Nanobody design against a SecDF P1 head subdomain protein

The target was a SecDF P1 head subdomain-containing protein from Alloalcanivorax, possibly a single domain of it. The binder was a 119-residue nanobody, numbered sequentially along its chain, as was the target.

Target: MWRCVWGILFAVSATATMAAEPNPVAKQGEAFRVSPACLASAEAGVEDQTGLPVLYIRLDGAGGELLHDFTASRVGHTMRLVDGSGEPLMASAPVIQSPLDRALMLTGFESRREAEAVAKRLRRGDGACGPL

Starting nanobody: QVKLQESGGGLVQPGESLTLSCAVSVRSISDWALGWYRQAPGKQREMVASIYAFGLPKYLDSVKGRFTVSRDNTKNTVKLQMNSLKPEDTAIYYCNAKDLVSPKGDKYWGQGTQVTVSS

The site spanned strands and loops of the target. It included a hydrophobic patch around M79, L81, P94, I96 and L100, exposed backbone from V95 to A103, a face carrying Y56 and M105, and a polar edge at E47, D48 and Q49. All structures and binding changes here were predicted by computation, not observed. Each mutant was compared with the working design, the best up to that point. Replacements always refer to the binder.

1. S30R/Y52R/F54S altered CDR1 and CDR2. S30 had hydrogen-bonded to the backbone of target P99, Y52 had bonded to target E47 and leaned on M105, and F54 had filled the hydrophobic patch. Were the binder to take on all three, the predicted result would be a large loss of binding. No reliable pose emerged. A small polar serine would cover the patch poorly, but the blame could not be divided.

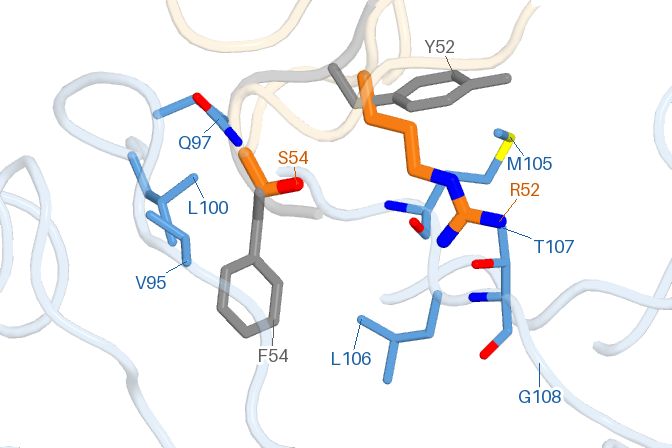
F54S and Y52R laid onto the earlier pose near target V95, L100 and M105, with old side chains gray, new ones orange and target residues blue. Here and below, any dashes link polar atoms that lie close in one sampled model; the text goes by what most predictions agree on, which may be fewer bonds.

2. Y52R/L100I replaced two residues that lay against target M105, with L100 of CDR3 also touching target Y56. For this mutant, predicted binding was far lower. Its placement was uncertain. Arginine could in principle pair with target E47, but losing the tyrosine ring while reshaping the leucine may have disrupted the packing.

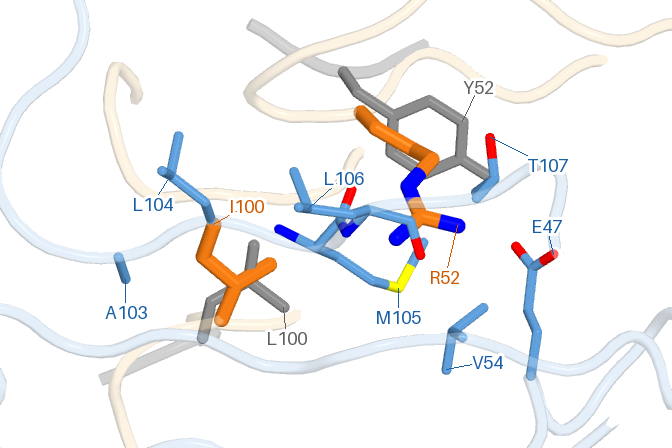
L100I and Y52R laid onto the earlier pose near target E47, A103 and M105.

3. K98R/L100T/P103V changed CDR3, where K98 had hydrogen-bonded to target Y56, L100 had covered Y56 and M105, and P103 had grazed target R58. The modelled interface was plausibly as stable as before, and the mutant was set aside. The pose shifted, and R98 formed a salt bridge with target E47 and touched Q49, while T100 and V103 had no lasting contact. The gains may have offset the lost packing and weakened CDR1 contacts.

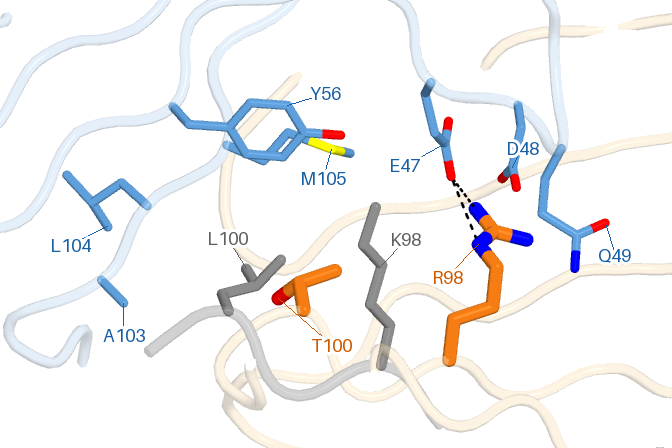
K98R and L100T with target E47, Q49, Y56 and M105.

4. K98S shortened the lysine that bonded to target Y56. For predicted binding, it was strongly detrimental. The complex could not be placed with confidence. Since arginine had been tolerated without that bond, length and positive charge near the target's acidic edge probably mattered more than the bond itself.

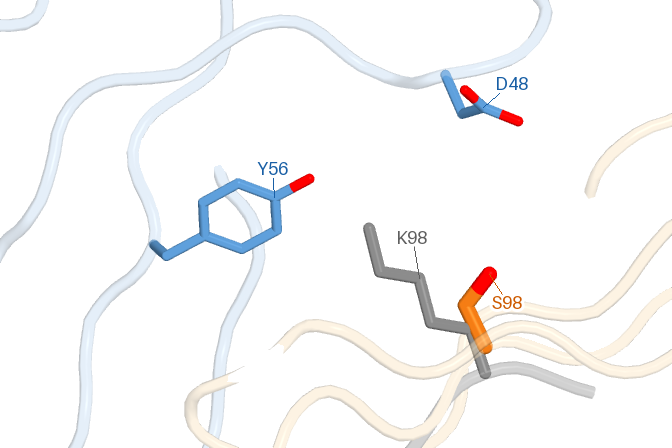
K98S with target D48 and Y56.

5. P57D replaced a CDR2 proline that only brushed target Q97. The binder bearing it was predicted to perform like the working design, which was retained. D57 gained a hydrogen bond to Q97. Such a peripheral bond may do little more than replace bonds to water.

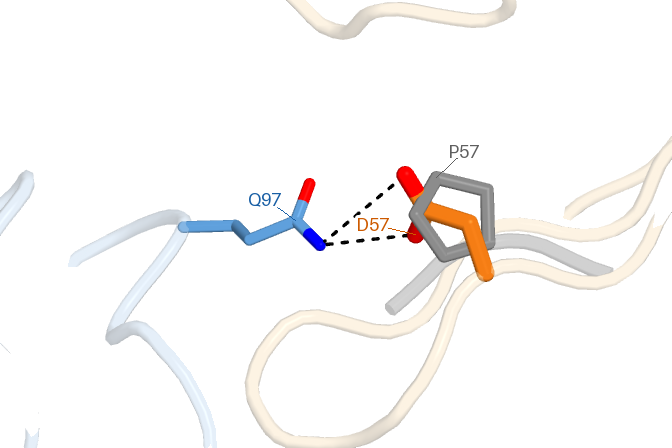
P57D beside target Q97.

6. D31L/F54I put aliphatic side chains at two contact positions. D31 in CDR1 had bonded to the backbone of target R102 and A103, despite lying near the like-charged D101, and F54 had occupied the hydrophobic patch. The predicted grip on the target loosened greatly. No dependable pose was found. Leucine cannot make aspartate's side-chain hydrogen bonds, a possible cause, though isoleucine's part was not isolated.

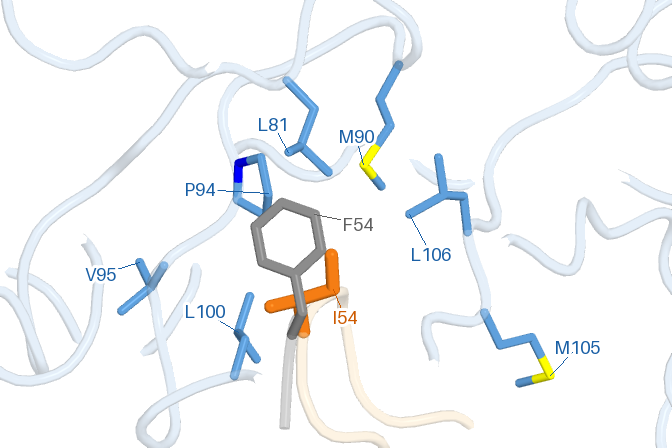
F54I with target L81, P94, L100 and L106.

7. F54V/S102D reduced the residue in the hydrophobic patch and replaced a CDR3 serine that skimmed target R58. Were the binder to take on both, the expected result would be a large improvement in binding, and this became the working design. V54 touched target M79, P94, I96 and L100, no longer reaching L81, L104 or L106. Binder D102 made no steady contact, while D31 gained a bond to the backbone of target D101. A smaller hydrophobe may have let the loops seat better, although neither replacement was tested alone.

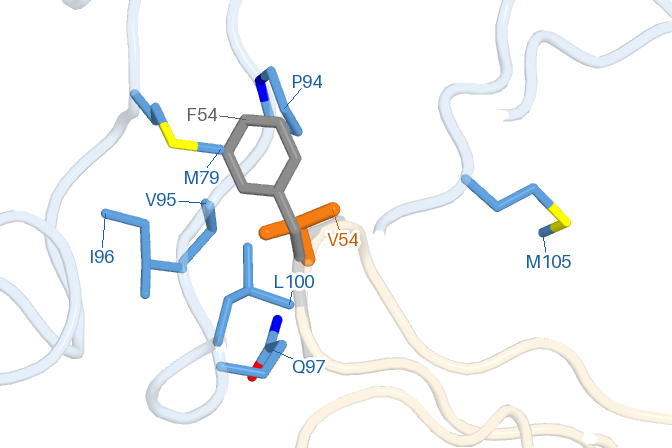
F54V with target M79, P94, I96 and L100.

8. K98S was tried on the new working design, in which the lysine formed a salt bridge with target D48. For this mutant, computed binding was far lower. Again there was no trustworthy pose. The lysine had changed partners, yet serine failed in both settings, supporting a preference for a long, positive side chain.

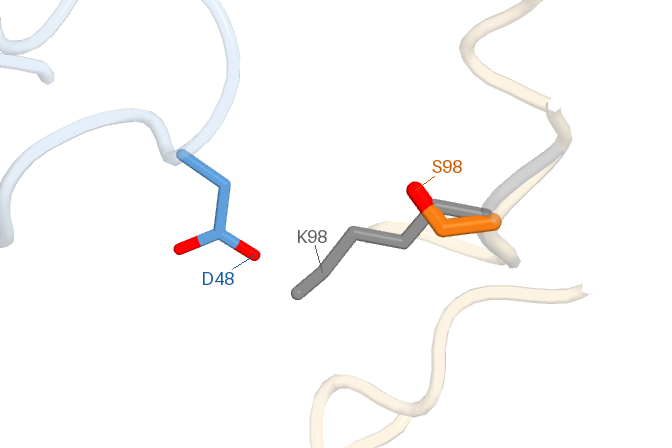
K98S laid onto the earlier pose near target D48.

9. A53T/K98H/P103D involved three parts of the site. A53 had paired backbone to backbone with target Q97 and S98, K98 had bridged to target D48, and P103 had rested on target Y56. The modelled interface was plausibly much less stable. The binder moved, with T53 bonding to the backbone of target M105 and H98 losing steady contact. D103 formed a salt bridge with target R58, which apparently could not make up for the disturbed backbone pairing and lost lysine.

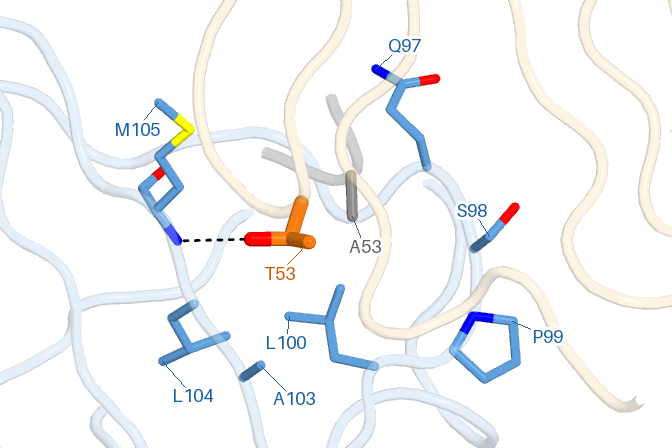
A53T with target Q97, S98, L100 and M105.

10. D31M removed the aspartate that bonded to the backbone of target D101, R102 and A103. For predicted binding, it was highly detrimental. No convincing pose remained. This single replacement suggested that the backbone bonds, which methionine cannot reproduce, outweighed any repulsion from target D101.

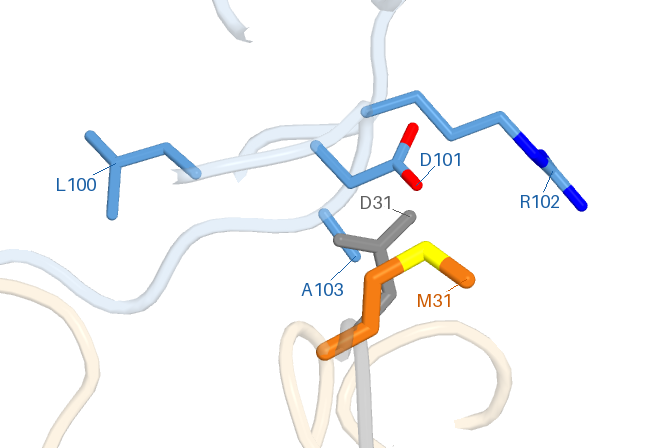
D31M with target D101, R102 and A103.

11. D31Y/V54Y/K107H introduced three rings. D31 had held the target's loop backbone, V54 had sat in the hydrophobic patch, and K107 in CDR3 had only grazed target D48. This binder was predicted to underperform the working design by a wide margin. Y54 spread over more of the patch and bonded to the backbone of target M79, and H107 bonded to target E47 and D48. However, Y31 merely lay against the loop, and Y52 lost its bond to target E47. The added contacts probably could not replace those anchors.

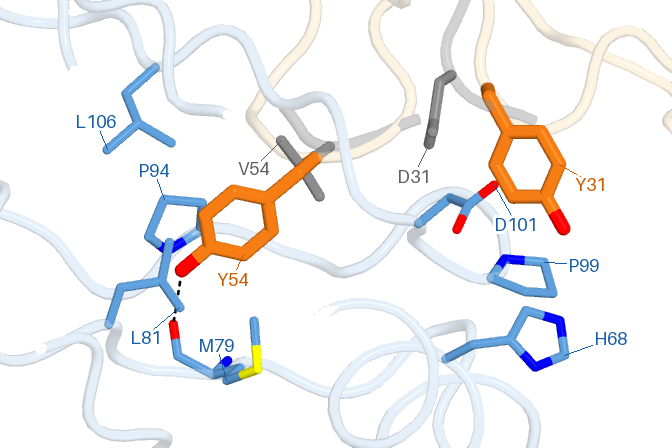
V54Y and D31Y with target M79, L81, P94 and D101.

12. D31Y/L34H/A53F replaced the backbone-binding aspartate, a CDR1 leucine with no steady target contact, and the alanine next to target Q97, S98 and L100. The modelled grip loosened sharply. The pose was unresolved. Losing D31 could have sufficed, and phenylalanine may also have crowded the backbone pairing.

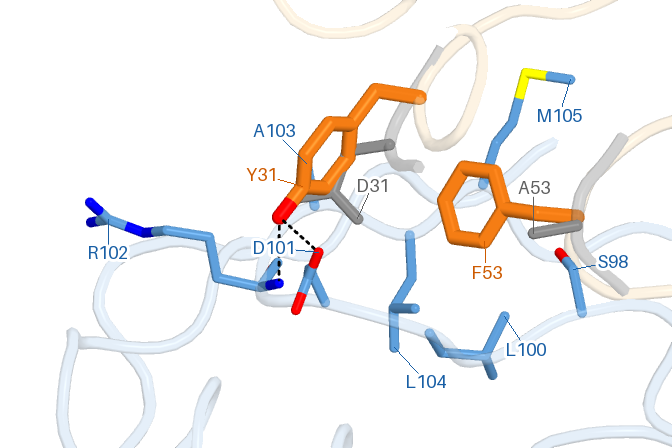
D31Y and A53F with target S98, L100, D101 and A103.

13. V54L lengthened the side chain touching target M79, P94, I96 and L100. Were the binder to take it on, the predicted result would be an improvement in binding, so it was carried forward. L54 touched the same residues, and binder L100 lost contact with target L104. The contacts did not explain the gain, though leucine may have filled the space more snugly.

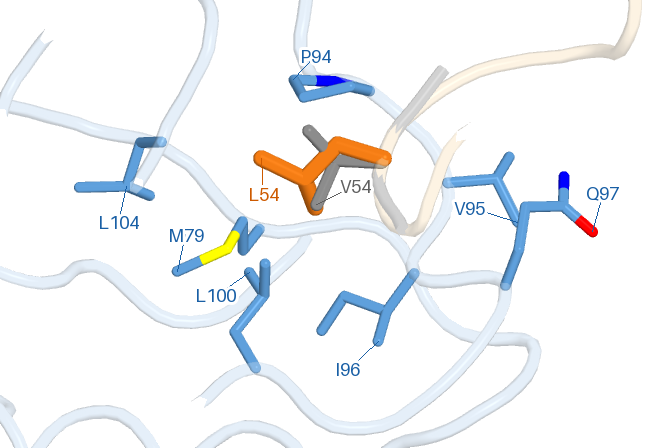
V54L with target M79, P94, I96 and L100.

14. S50D/L100I/P103Y replaced a CDR2 serine bonded to target Q49 and two CDR3 residues lying on target Y56, with L100 also meeting M105. For this mutant, predicted binding was much lower. D50 sat near the like-charged target E47, I100 traded target Y56 for A103, and Y103 bonded to target E43. D31 also lost bonds to the target backbone. That loss and the charge repulsion were both likely contributors.

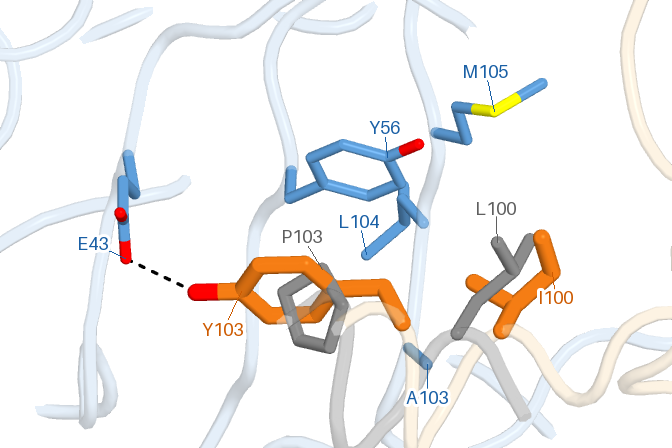
L100I and P103Y with target E43, Y56, A103 and M105.

15. K58Y/L100A changed a CDR2 lysine that now rested on target T50 and the leucine covering target Y56 and M105. The computed interface was plausibly far less stable. Y58 touched target T50 and L52, but A100 hardly reached its partners, the pose shifted, and D31 lost backbone bonds. As threonine had been tolerated at position 100 in mutant 3, reduced size alone was an incomplete explanation.

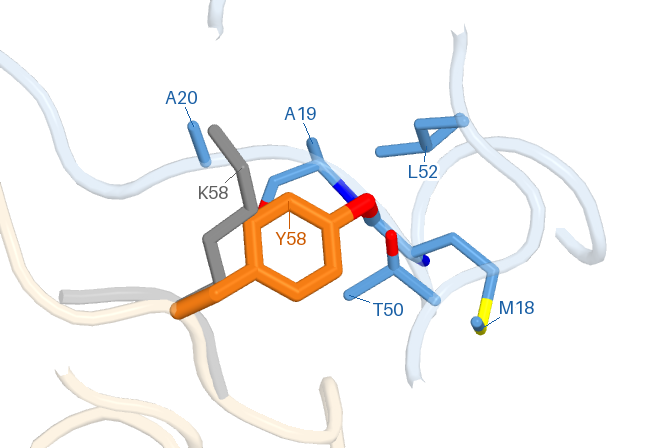
K58Y with target T50 and L52, the old binder laid onto the new pose.

16. Y52H/A53S/P103D replaced the tyrosine bonded to target E47 and Q49, the alanine paired with target Q97 and S98, and the proline on target Y56. For predicted binding, the combination was severely detrimental. It gave no credible pose. More polar side chains may have weakened the packing at any of these positions.

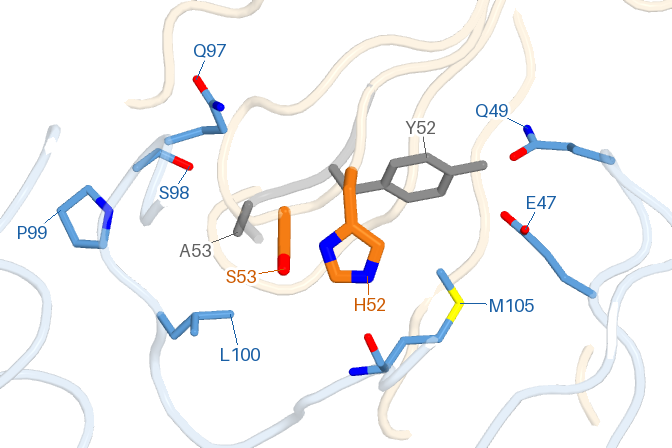
Y52H and A53S laid onto the earlier pose near target E47, Q49, Q97 and M105.

17. D31Y/Y52R/L56V changed the aspartate on the target's loop backbone, the tyrosine against target E47 and M105, and a CDR2 leucine that brushed target Q97. The mutant was predicted to fall far short of the working design. Its position on the target was unclear. The result fitted the earlier losses involving D31 and Y52 and said little about V56.

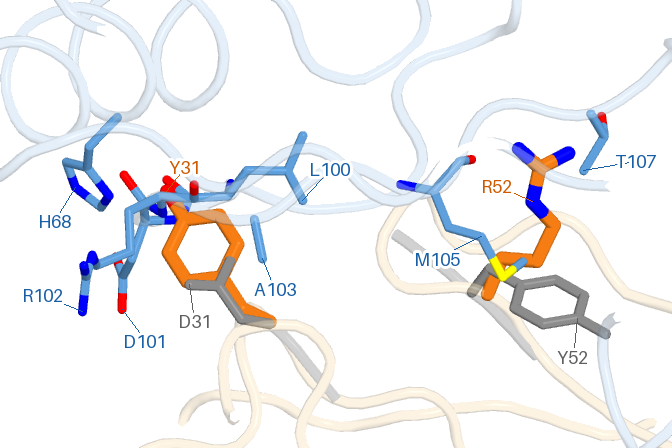
D31Y and Y52R laid onto the earlier pose near target D101, R102, A103 and M105.

18. A33V/L56A/K107R replaced a CDR1 alanine without steady contact, the leucine grazing target Q97, and a lysine resting against target D48. The predicted grip tightened, and all three were kept. R107 formed a salt bridge with D48 and touched target Q49, which also gained a hydrogen bond from framework Y37. V33 and A56 made only glancing contacts. Arginine's broad charged group was a plausible source of the gain, but it was not tested alone.

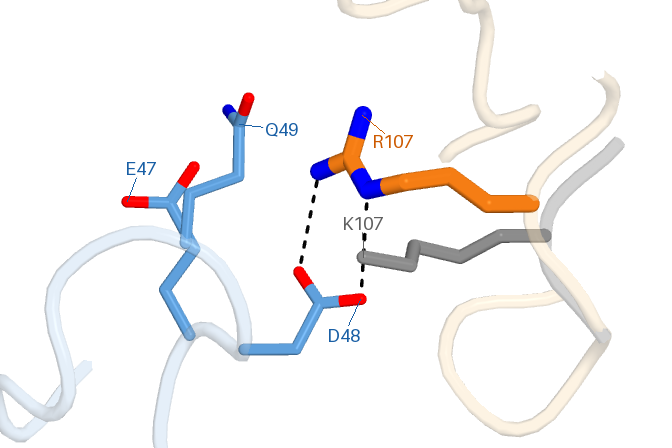
K107R with target E47, D48 and Q49.

Mutant 18 was the best design overall, carrying A33V/F54L/L56A/S102D/K107R. It was predicted to bind far better than the starting nanobody, with a confidently modelled interface.

Final nanobody: QVKLQESGGGLVQPGESLTLSCAVSVRSISDWVLGWYRQAPGKQREMVASIYALGAPKYLDSVKGRFTVSRDNTKNTVKLQMNSLKPEDTAIYYCNAKDLVDPKGDRYWGQGTQVTVSS

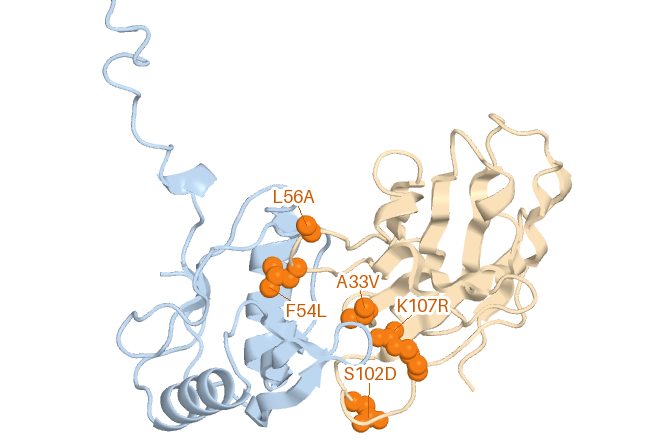
The final complex, with the target pale blue, the binder pale orange and side chains that differ from the start as orange spheres.

Against this target, the predictions favored a medium aliphatic side chain at binder position 54, with leucine preferred to valine on the target's M79, P94 and I96. The best design kept small A53 and G55 beside it, pairing with the target backbone at V95, Q97 and S98. Aspartate was favored at binder position 31 for its bonds to the backbone of target D101 to A103, despite the nearby negative charge. Binder Y52, L100 and P103 supplied aromatic and nonpolar packing on target M105 and Y56, although they were only ever changed alongside other residues.

At the target's E47 to Q49 edge, the predictions favored hydrogen-bonding groups at binder positions 37, 50 and 52, arginine at 107, and a long positive residue at 98, even though K98 was not among the final contacts. They argued against a hydrophobe at 31 or serine at 98 and, less directly, against an acid at 50 or extra bulk at 53. New peripheral contacts brought no predicted benefit when the central hydrogen bonds were lost.